Designing a nanobody against SirA

The site on SirA, the sporulation inhibitor of replication protein from Sporolactobacillus, posed a problem of mixed chemistry. Its largely helical surface set greasy and aromatic side chains beside lysines, arginines and a glutamine, so a binder had to cover nonpolar surface without stranding the polar groups nearby. Every structure here was computed, as was every verdict on whether binding rose, fell or held; nothing was measured.

Target sequence: MRSYHIYLIKDSISEHYFGKEEKLFRLFKDCRSAQDKHLKEVMYRQVCYISHHLDVRRFGMQLQTACSFMPEYTYEDPIHYLKSRRPYSEAVLELRDRELKMTAQGTSDMEVTFFEVLRKLDGHFLAIDFQRRQCAWLNPIKNADFLQSKVDLISRDSVH

Starting nanobody: QVQLQESGGGLVQAGGSLKLSCTASGLTFSSYAVGWFRQIARKKREFVASISSSDGSTNYLDSVKGRFIISRDDAKNTLYLQMNSLKPEDTAVYYCAANPPDLIFFGEEFFLYWGQGTQVTVSS

The two are predicted to dock like this:
Amino acid sequence: MRSYHIYLIKDSISEHYFGKEEKLFRLFKDCRSAQDKHLKEVMYRQVCYISHHLDVRRFGMQLQTACSFMPEYTYEDPIHYLKSRRPYSEAVLELRDRELKMTAQGTSDMEVTFFEVLRKLDGHFLAIDFQRRQCAWLNPIKNADFLQSKVDLISRDSVH
Amino acid sequence: QVQLQESGGGLVQAGGSLKLSCTASGLTFSSYAVGWFRQIARKKREFVASISSSDGSTNYLDSVKGRFIISRDDAKNTLYLQMNSLKPEDTAVYYCAANPPDLIFFGEEFFLYWGQGTQVTVSS
Repeated sequence: MRSYHIYLIKDSISEHYFGKEEKLFRLFKDCRSAQDKHLKEVMYRQVCYISHHLDVRRFGMQLQTACSFMPEYTYEDPIHYLKSRRPYSEAVLELRDRELKMTAQGTSDMEVTFFEVLRKLDGHFLAIDFQRRQCAWLNPIKNADFLQSKVDLISRDSVH
Repeated sequence: QVQLQESGGGLVQAGGSLKLSCTASGLTFSSYAVGWFRQIARKKREFVASISSSDGSTNYLDSVKGRFIISRDDAKNTLYLQMNSLKPEDTAVYYCAANPPDLIFFGEEFFLYWGQGTQVTVSS
């Protein structure tokens, strides 16, 4: 099972830190893993400064509109599903106030489909794989960079 | 154990100069955004200056621009603040601060690591 945490990064932050995604990854990782209450609170302020709060209702409607024509798509508020049988591919996307959480199984077809929908909605989504310690922008202008970063997310788990 | 230690504070006449230093242990400044804050009396600590590790870009409080120069020496793991043309309103406790990702922030609420502070007193 693959798991992604997806954040909408503010325009100025994404522009400044393009090519420096490791710095953003470290913030999200350290904030998630922090045990000391004071340090976690400080890191969460940093996360809130660099990312957008999501209007889950409005964004959910945009996502439904973008996906509703696909036979693989179903929706059970607040959870969006893409599932195919041949080949087996499944992606589950949950909308939260500051993050999108996606889990995926089988081939990557359905999670890649969600990534393509998301990058059309906004160019500044950052996808994080905490298990593989990787991240990538879903930016449409950087589509070649996204494909390279996705390959890096899959292929770099053996480095560290 | 991250530890930041300021030095170089003291008493100086108006128009004079001081150079503050901050040495770090338990972290490597070259991976961090680092900066100086100051606290006047019991007020909130105000941003003074910062320097980015990635491109060396600097930011300054408007009232100190042209008088204060932030710099870093990564080989010595040390941050500096050259304070020139000092005024009585510069009297404060000066703090070194570091942010583990090299991200630009101006508020004290965004910094993780702090020194103990060094007193700067500017007499008229």

Residues are numbered sequentially along each chain, without an antibody numbering scheme. In the starting model, the nanobody relied on its third hypervariable loop, CDR3. Its Leu103 lay against the target's Tyr17, Leu24 and Leu27, while its Phe105 and Phe110 met the helix bearing Gln46 and Tyr49. Its Asp102 formed a salt bridge with target Lys23, and its Asn99 a hydrogen bond with target Gln46. Each round mutated the nanobody and compared the result with the best design so far, the incumbent.

Round 1. Pro100Thr, in CDR3, was evaluated for its effect on binding, and the prediction was favorable. The proline had made no steady contact, and the threonine only grazed the target's Gln46, but the nanobody's Tyr113 now rested on target Leu39. Removing a proline ring frees the backbone, so the benefit may have come from a small adjustment of the loop. Thr100 was carried forward.

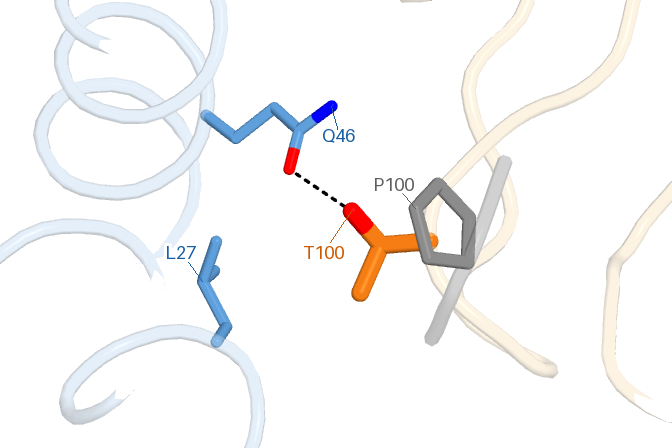
Pro100Thr beside target Leu27 and Gln46, with the old side chain gray, the new one orange and the target's residues blue. Here and below, any dashes link polar atoms that lie close in one sampled model; only those that persist from model to model count as bonds in the text.

Round 2. Asp55Leu+Leu103Val+Phe110Val+Phe111Pro greatly impaired predicted binding. The variant could not be placed on the target with confidence. In the incumbent, Leu103 had covered target Tyr17 and Leu27, and Phe110 had lain against target Arg45, Gln46 and Tyr49, its backbone hydrogen-bonded to Gln46. Phe111 had merely brushed target Val42, and Asp55, in CDR2, had no lasting partner. Shrinking two well-packed side chains was a plausible cause, but the four mutations could not be judged separately.

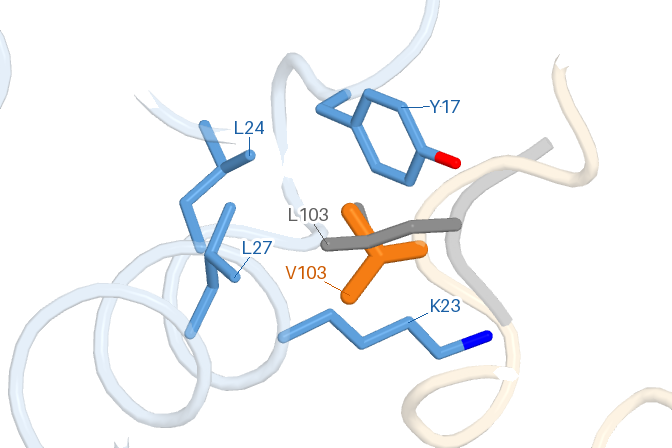
Leu103Val with target Tyr17, Lys23, Leu24 and Leu27.

Round 3. According to the structural model, Pro101Phe sharply decreased binding. The CDR3 proline had sat just within reach of the target's Lys23 and Arg26, and with phenylalanine there was no reliable pose. A light contact need not mean spare room: the bulky ring probably could not fit, or it disturbed the shape of the loop.

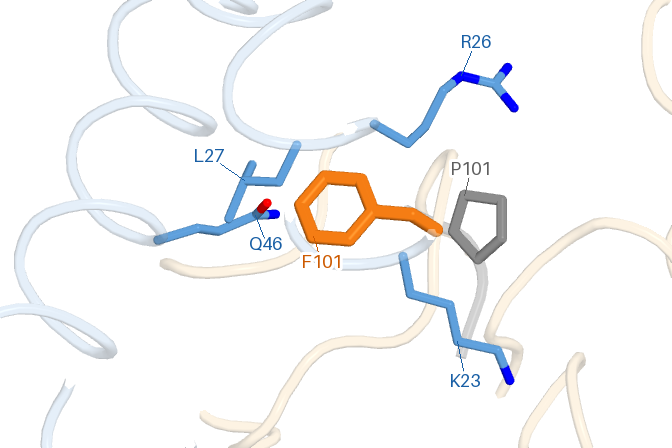
Pro101Phe, laid onto the earlier design's pose, with target Lys23, Arg26, Leu27 and Gln46.

Round 4. With Pro101Ser, predicted binding improved. Where proline had only skimmed the target's Lys23 and Arg26, serine made a hydrogen bond to its Gln46. The nanobody's Thr100, Leu103 and Leu112 picked up target Leu39, Leu24 and His38, respectively, although Leu112 left Met43 and Tyr113 left Leu39. Set beside phenylalanine, the result suggested that this position suited a small residue able to pair with the glutamine. Ser101 joined the incumbent.

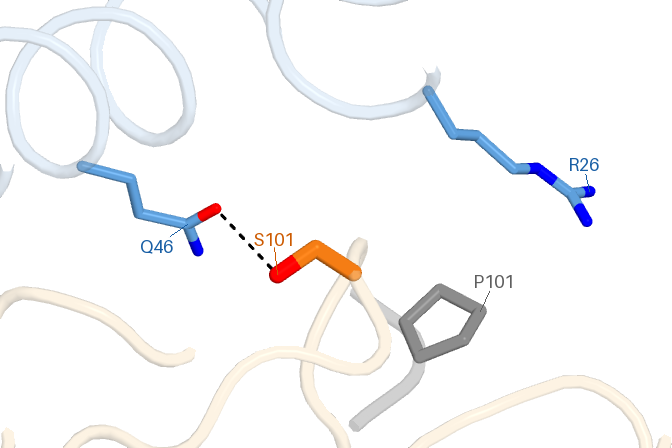
Pro101Ser with target Arg26 and Gln46.

Round 5. Ser54Asp+Ile104Tyr+Phe105Leu+Phe110Asn: a far worse binder, by prediction. No trustworthy complex emerged. Before the mutations, Ser54 in CDR2 had hydrogen-bonded to target Lys23, and the backbone of Ile104 to target Tyr17. Phe105 had covered target Gln46, Tyr49 and Ile50, next to the patch held by Phe110. Losing both aromatic rings could have undone the packing on that helix, though this round alone could not assign the blame.

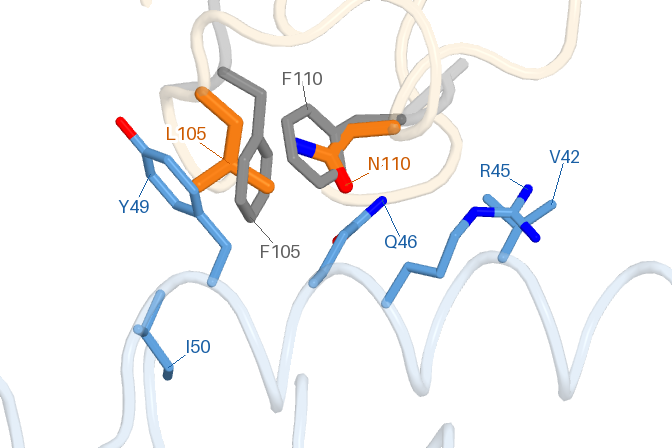
Phe110Asn and Phe105Leu with target Val42, Arg45, Gln46, Tyr49 and Ile50.

Round 6. In the Phe105Ser variant, modelled recognition of the target was far poorer than in the incumbent. The phenylalanine had spanned the target's Gln46, Tyr49 and Ile50, whereas the serine variant had no dependable pose. Serine is short and polar, and presumably could not cover the nonpolar surface that the ring had buried.

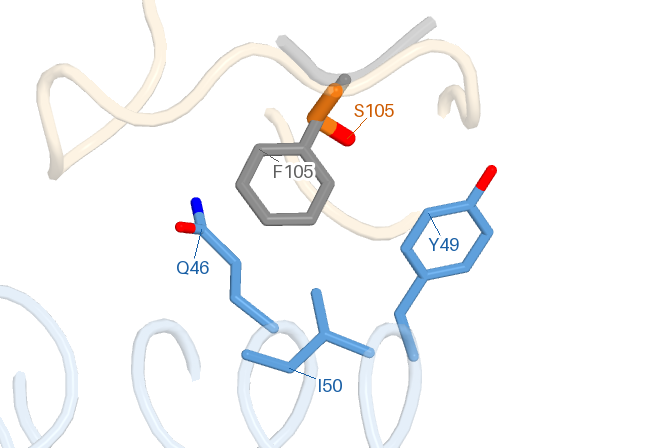
Phe105Ser with target Gln46, Tyr49 and Ile50.

Round 7. Phe105Leu was assessed alone, and the computed verdict was strongly unfavorable. This variant did keep a pose, with leucine still against the target's Gln46 and Tyr49 but no longer reaching Ile50. Leucine preserved the greasy character of the position with less reach. That lost contact may have mattered in this version of the loop, though it was a small change for so large a drop.

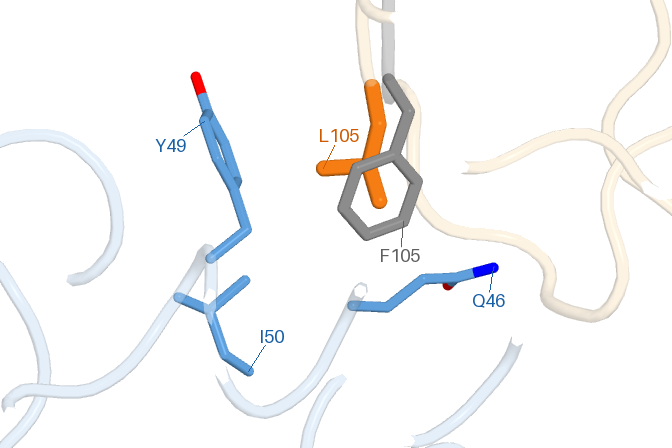
Phe105Leu with target Gln46, Tyr49 and Ile50.

Round 8. Leu103Phe severely weakened predicted binding. Leucine had nestled among the target's Tyr17, Lys23, Leu24 and Leu27, and the phenylalanine variant could not be docked convincingly. Both side chains are hydrophobic, so the likelier difficulty was shape: a broad, rigid ring may not fit a recess that accommodates a branched aliphatic chain.

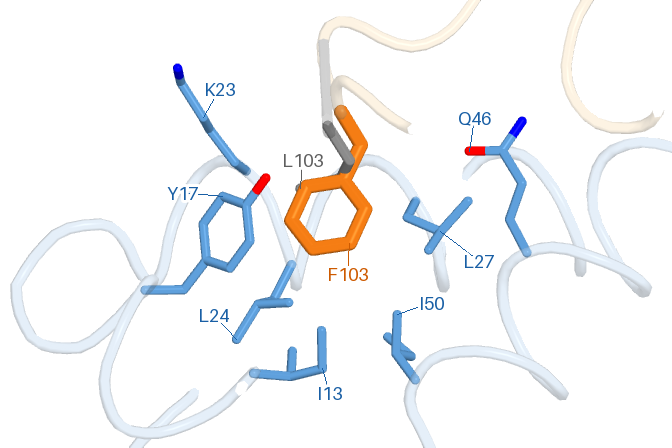
Leu103Phe with target Ile13, Tyr17, Lys23, Leu24, Leu27, Gln46 and Ile50.

Round 9. In the model, Phe111Thr decreased binding by a wide margin. Both residues made only glancing contact with target Val42, yet the whole pose shifted. The backbone hydrogen bond to target Tyr17 passed from the nanobody's Ile104 to Leu103, Ile104 replaced Phe105 against target Gln46, and Ser54 lost its bond to target Lys23. The direct contacts of position 111 did not explain this; the ring may have supported CDR3 from within the nanobody.

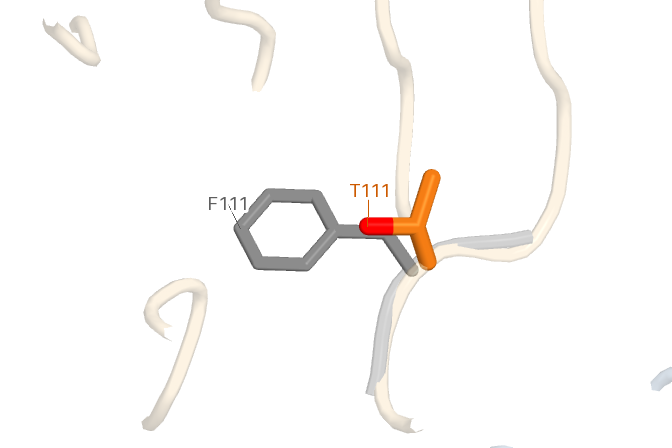
Phe111Thr, with no target residue near enough to be drawn.

Round 10. For Leu112Tyr, the computed consequence was improved binding. Leucine had touched the target's His38 and Val42. Tyrosine kept both, added Leu39 and reached Asp36 with a hydrogen bond, while the backbone of Ser31 in CDR1 gained a bond to target Arg26. A longer side chain with a polar tip seemed to suit this edge, where nonpolar surface gave way to a carboxylate. Tyr112 was carried forward.

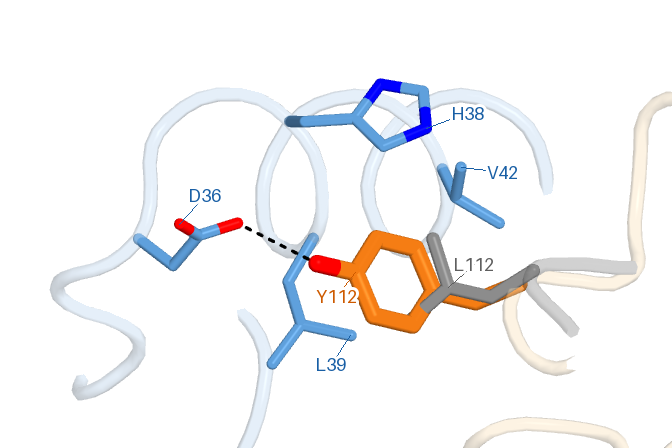
Leu112Tyr with target Asp36, His38, Leu39 and Val42.

Round 11. Phe110Asn: predicted to be a much worse binder. The phenylalanine had packed against the target's Arg45, Gln46 and Tyr49, and without it no credible pose was found. Asparagine could in principle still offer the backbone hydrogen bond to Gln46, so the missing ring was the probable cause. This mutation might have been enough to account for round 5.

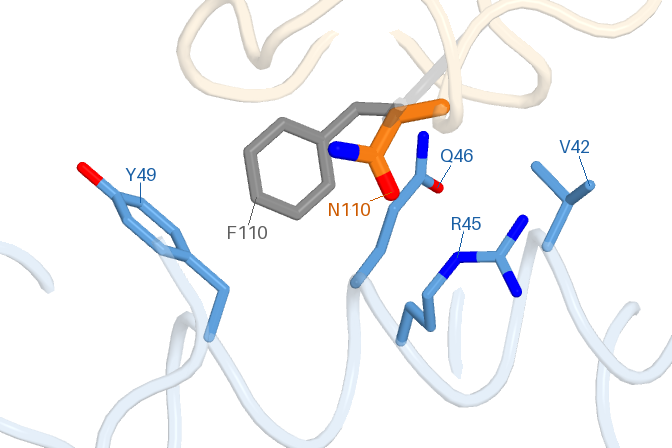
Phe110Asn with target Val42, Arg45, Gln46 and Tyr49.

Round 12. In the Thr100Pro+Ile104Leu+Phe105Leu+Tyr112Leu variant, predicted recognition improved over the incumbent. The restored Pro100 gave up threonine's hydrogen bond to target Gln46, but kept Leu39 and Met43, added Val42 and bonded to Arg26 through its backbone. Leu104 retained the backbone bond to target Tyr17, Leu105 again fell short of Ile50, and Leu112 kept tyrosine's packing without the bond to Asp36. Target Lys23 exchanged its hydrogen bond with Ser54 for a salt bridge with Asp55, and Ser101 took over from Leu103 against target Leu27. No single mutation could be credited. The set reversed two earlier gains and included one that had been costly alone, suggesting that each residue's value depended on its neighbors. All four were carried forward.

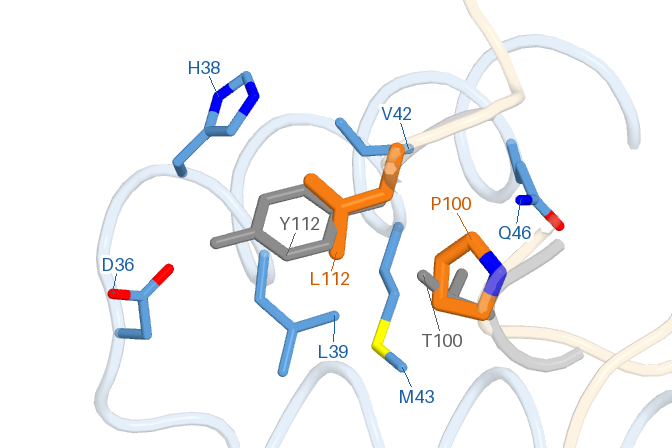
Thr100Pro and Tyr112Leu with target Asp36, His38, Leu39, Val42, Met43 and Gln46.

Round 13. Ser57Pro, in CDR2, was tested, and the prediction was unfavorable. Serine had lightly touched the target's Lys23, and proline was just as marginal against Lys20. The clearer losses lay elsewhere: the salt bridge from Asp55 to target Lys20, and the backbone bond from Pro100 to target Arg26. Proline may have bent CDR2 enough to displace the nearby aspartate, and the incumbent stood.

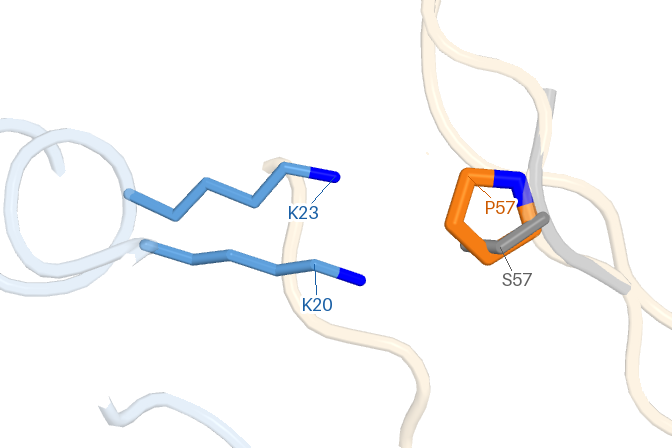
Ser57Pro, with the old binder laid onto the new pose, near target Lys20 and Lys23.

Round 14. Ser54Ile+Asp55Asn+Asn99Asp+Phe110Ser badly impaired modelled binding. No pose was secure enough to read. Ser54 had only a faint contact with target Lys23, but Asp55 had formed salt bridges with Lys20 and Lys23, which a neutral asparagine cannot make. Asn99 had hydrogen-bonded to target Gln46, and Phe110 had covered its usual patch. Round 11 made the lost ring a suspect, without clearing the other mutations.

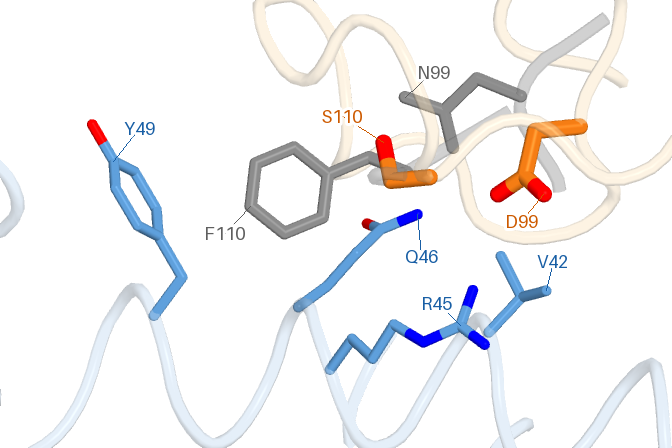
Phe110Ser and Asn99Asp, laid onto the earlier design's pose, with target Val42, Arg45, Gln46 and Tyr49.

Round 15. According to the model, Tyr32Phe+Ser52Ile+Asn99Gly+Phe111Gly greatly decreased binding. The variant's position on the target was left uncertain. Ser52 in CDR2 and Asn99 had hydrogen-bonded to target Lys23 and Gln46, and neither replacement had a polar side chain. Tyr32 in CDR1 and Phe111 had only skirted target Arg26 and Val42. Lost hydrogen bonds and a CDR3 loosened by two glycines were both reasonable explanations, but neither was isolated.

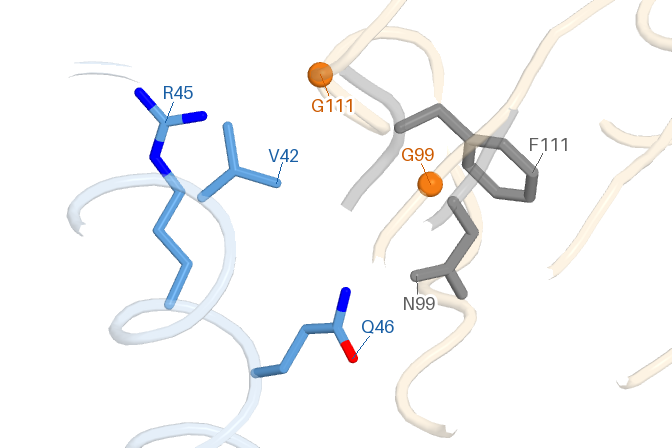
Phe111Gly and Asn99Gly, laid onto the earlier design's pose, with target Val42, Arg45 and Gln46.

The best design overall came from round 12. It had a confidently modelled interface and was predicted to bind far better than the start, from which it differed only by Pro101Ser+Ile104Leu+Phe105Leu.

Final nanobody: QVQLQESGGGLVQAGGSLKLSCTASGLTFSSYAVGWFRQIARKKREFVASISSSDGSTNYLDSVKGRFIISRDDAKNTLYLQMNSLKPEDTAVYYCAANPSDLLLFGEEFFLYWGQGTQVTVSS

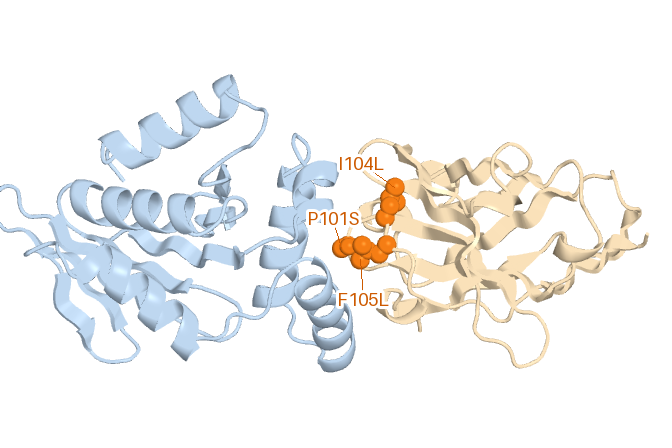
The whole final complex, with the target pale blue, the binder pale orange and the side chains that differ from the start as orange spheres.

The predictions favored a hydrophobic CDR3 surface supported by well-placed polar partners. Its core was leucine at 103, against the target's Tyr17 and Leu24, and phenylalanine at 110, against Arg45, Gln46 and Tyr49. Position 105 called for a sizable nonpolar side chain, with leucine succeeding only alongside other mutations. Leucine or tyrosine at 112 covered the target's His38, Leu39 and Val42, and the preference between proline and threonine at 100 appeared to depend on context.

Among the polar contacts, the favored design met target Gln46 with Asn99 and a small Ser101, and the target's lysines with Ser52, Asp55 and Asp102. Position 104 held target Tyr17 through its backbone. The predictions argued against phenylalanine at 101 or 103, small polar residues at 105 or 110, proline at 57, and giving up the ring at 111, however little it touched the target.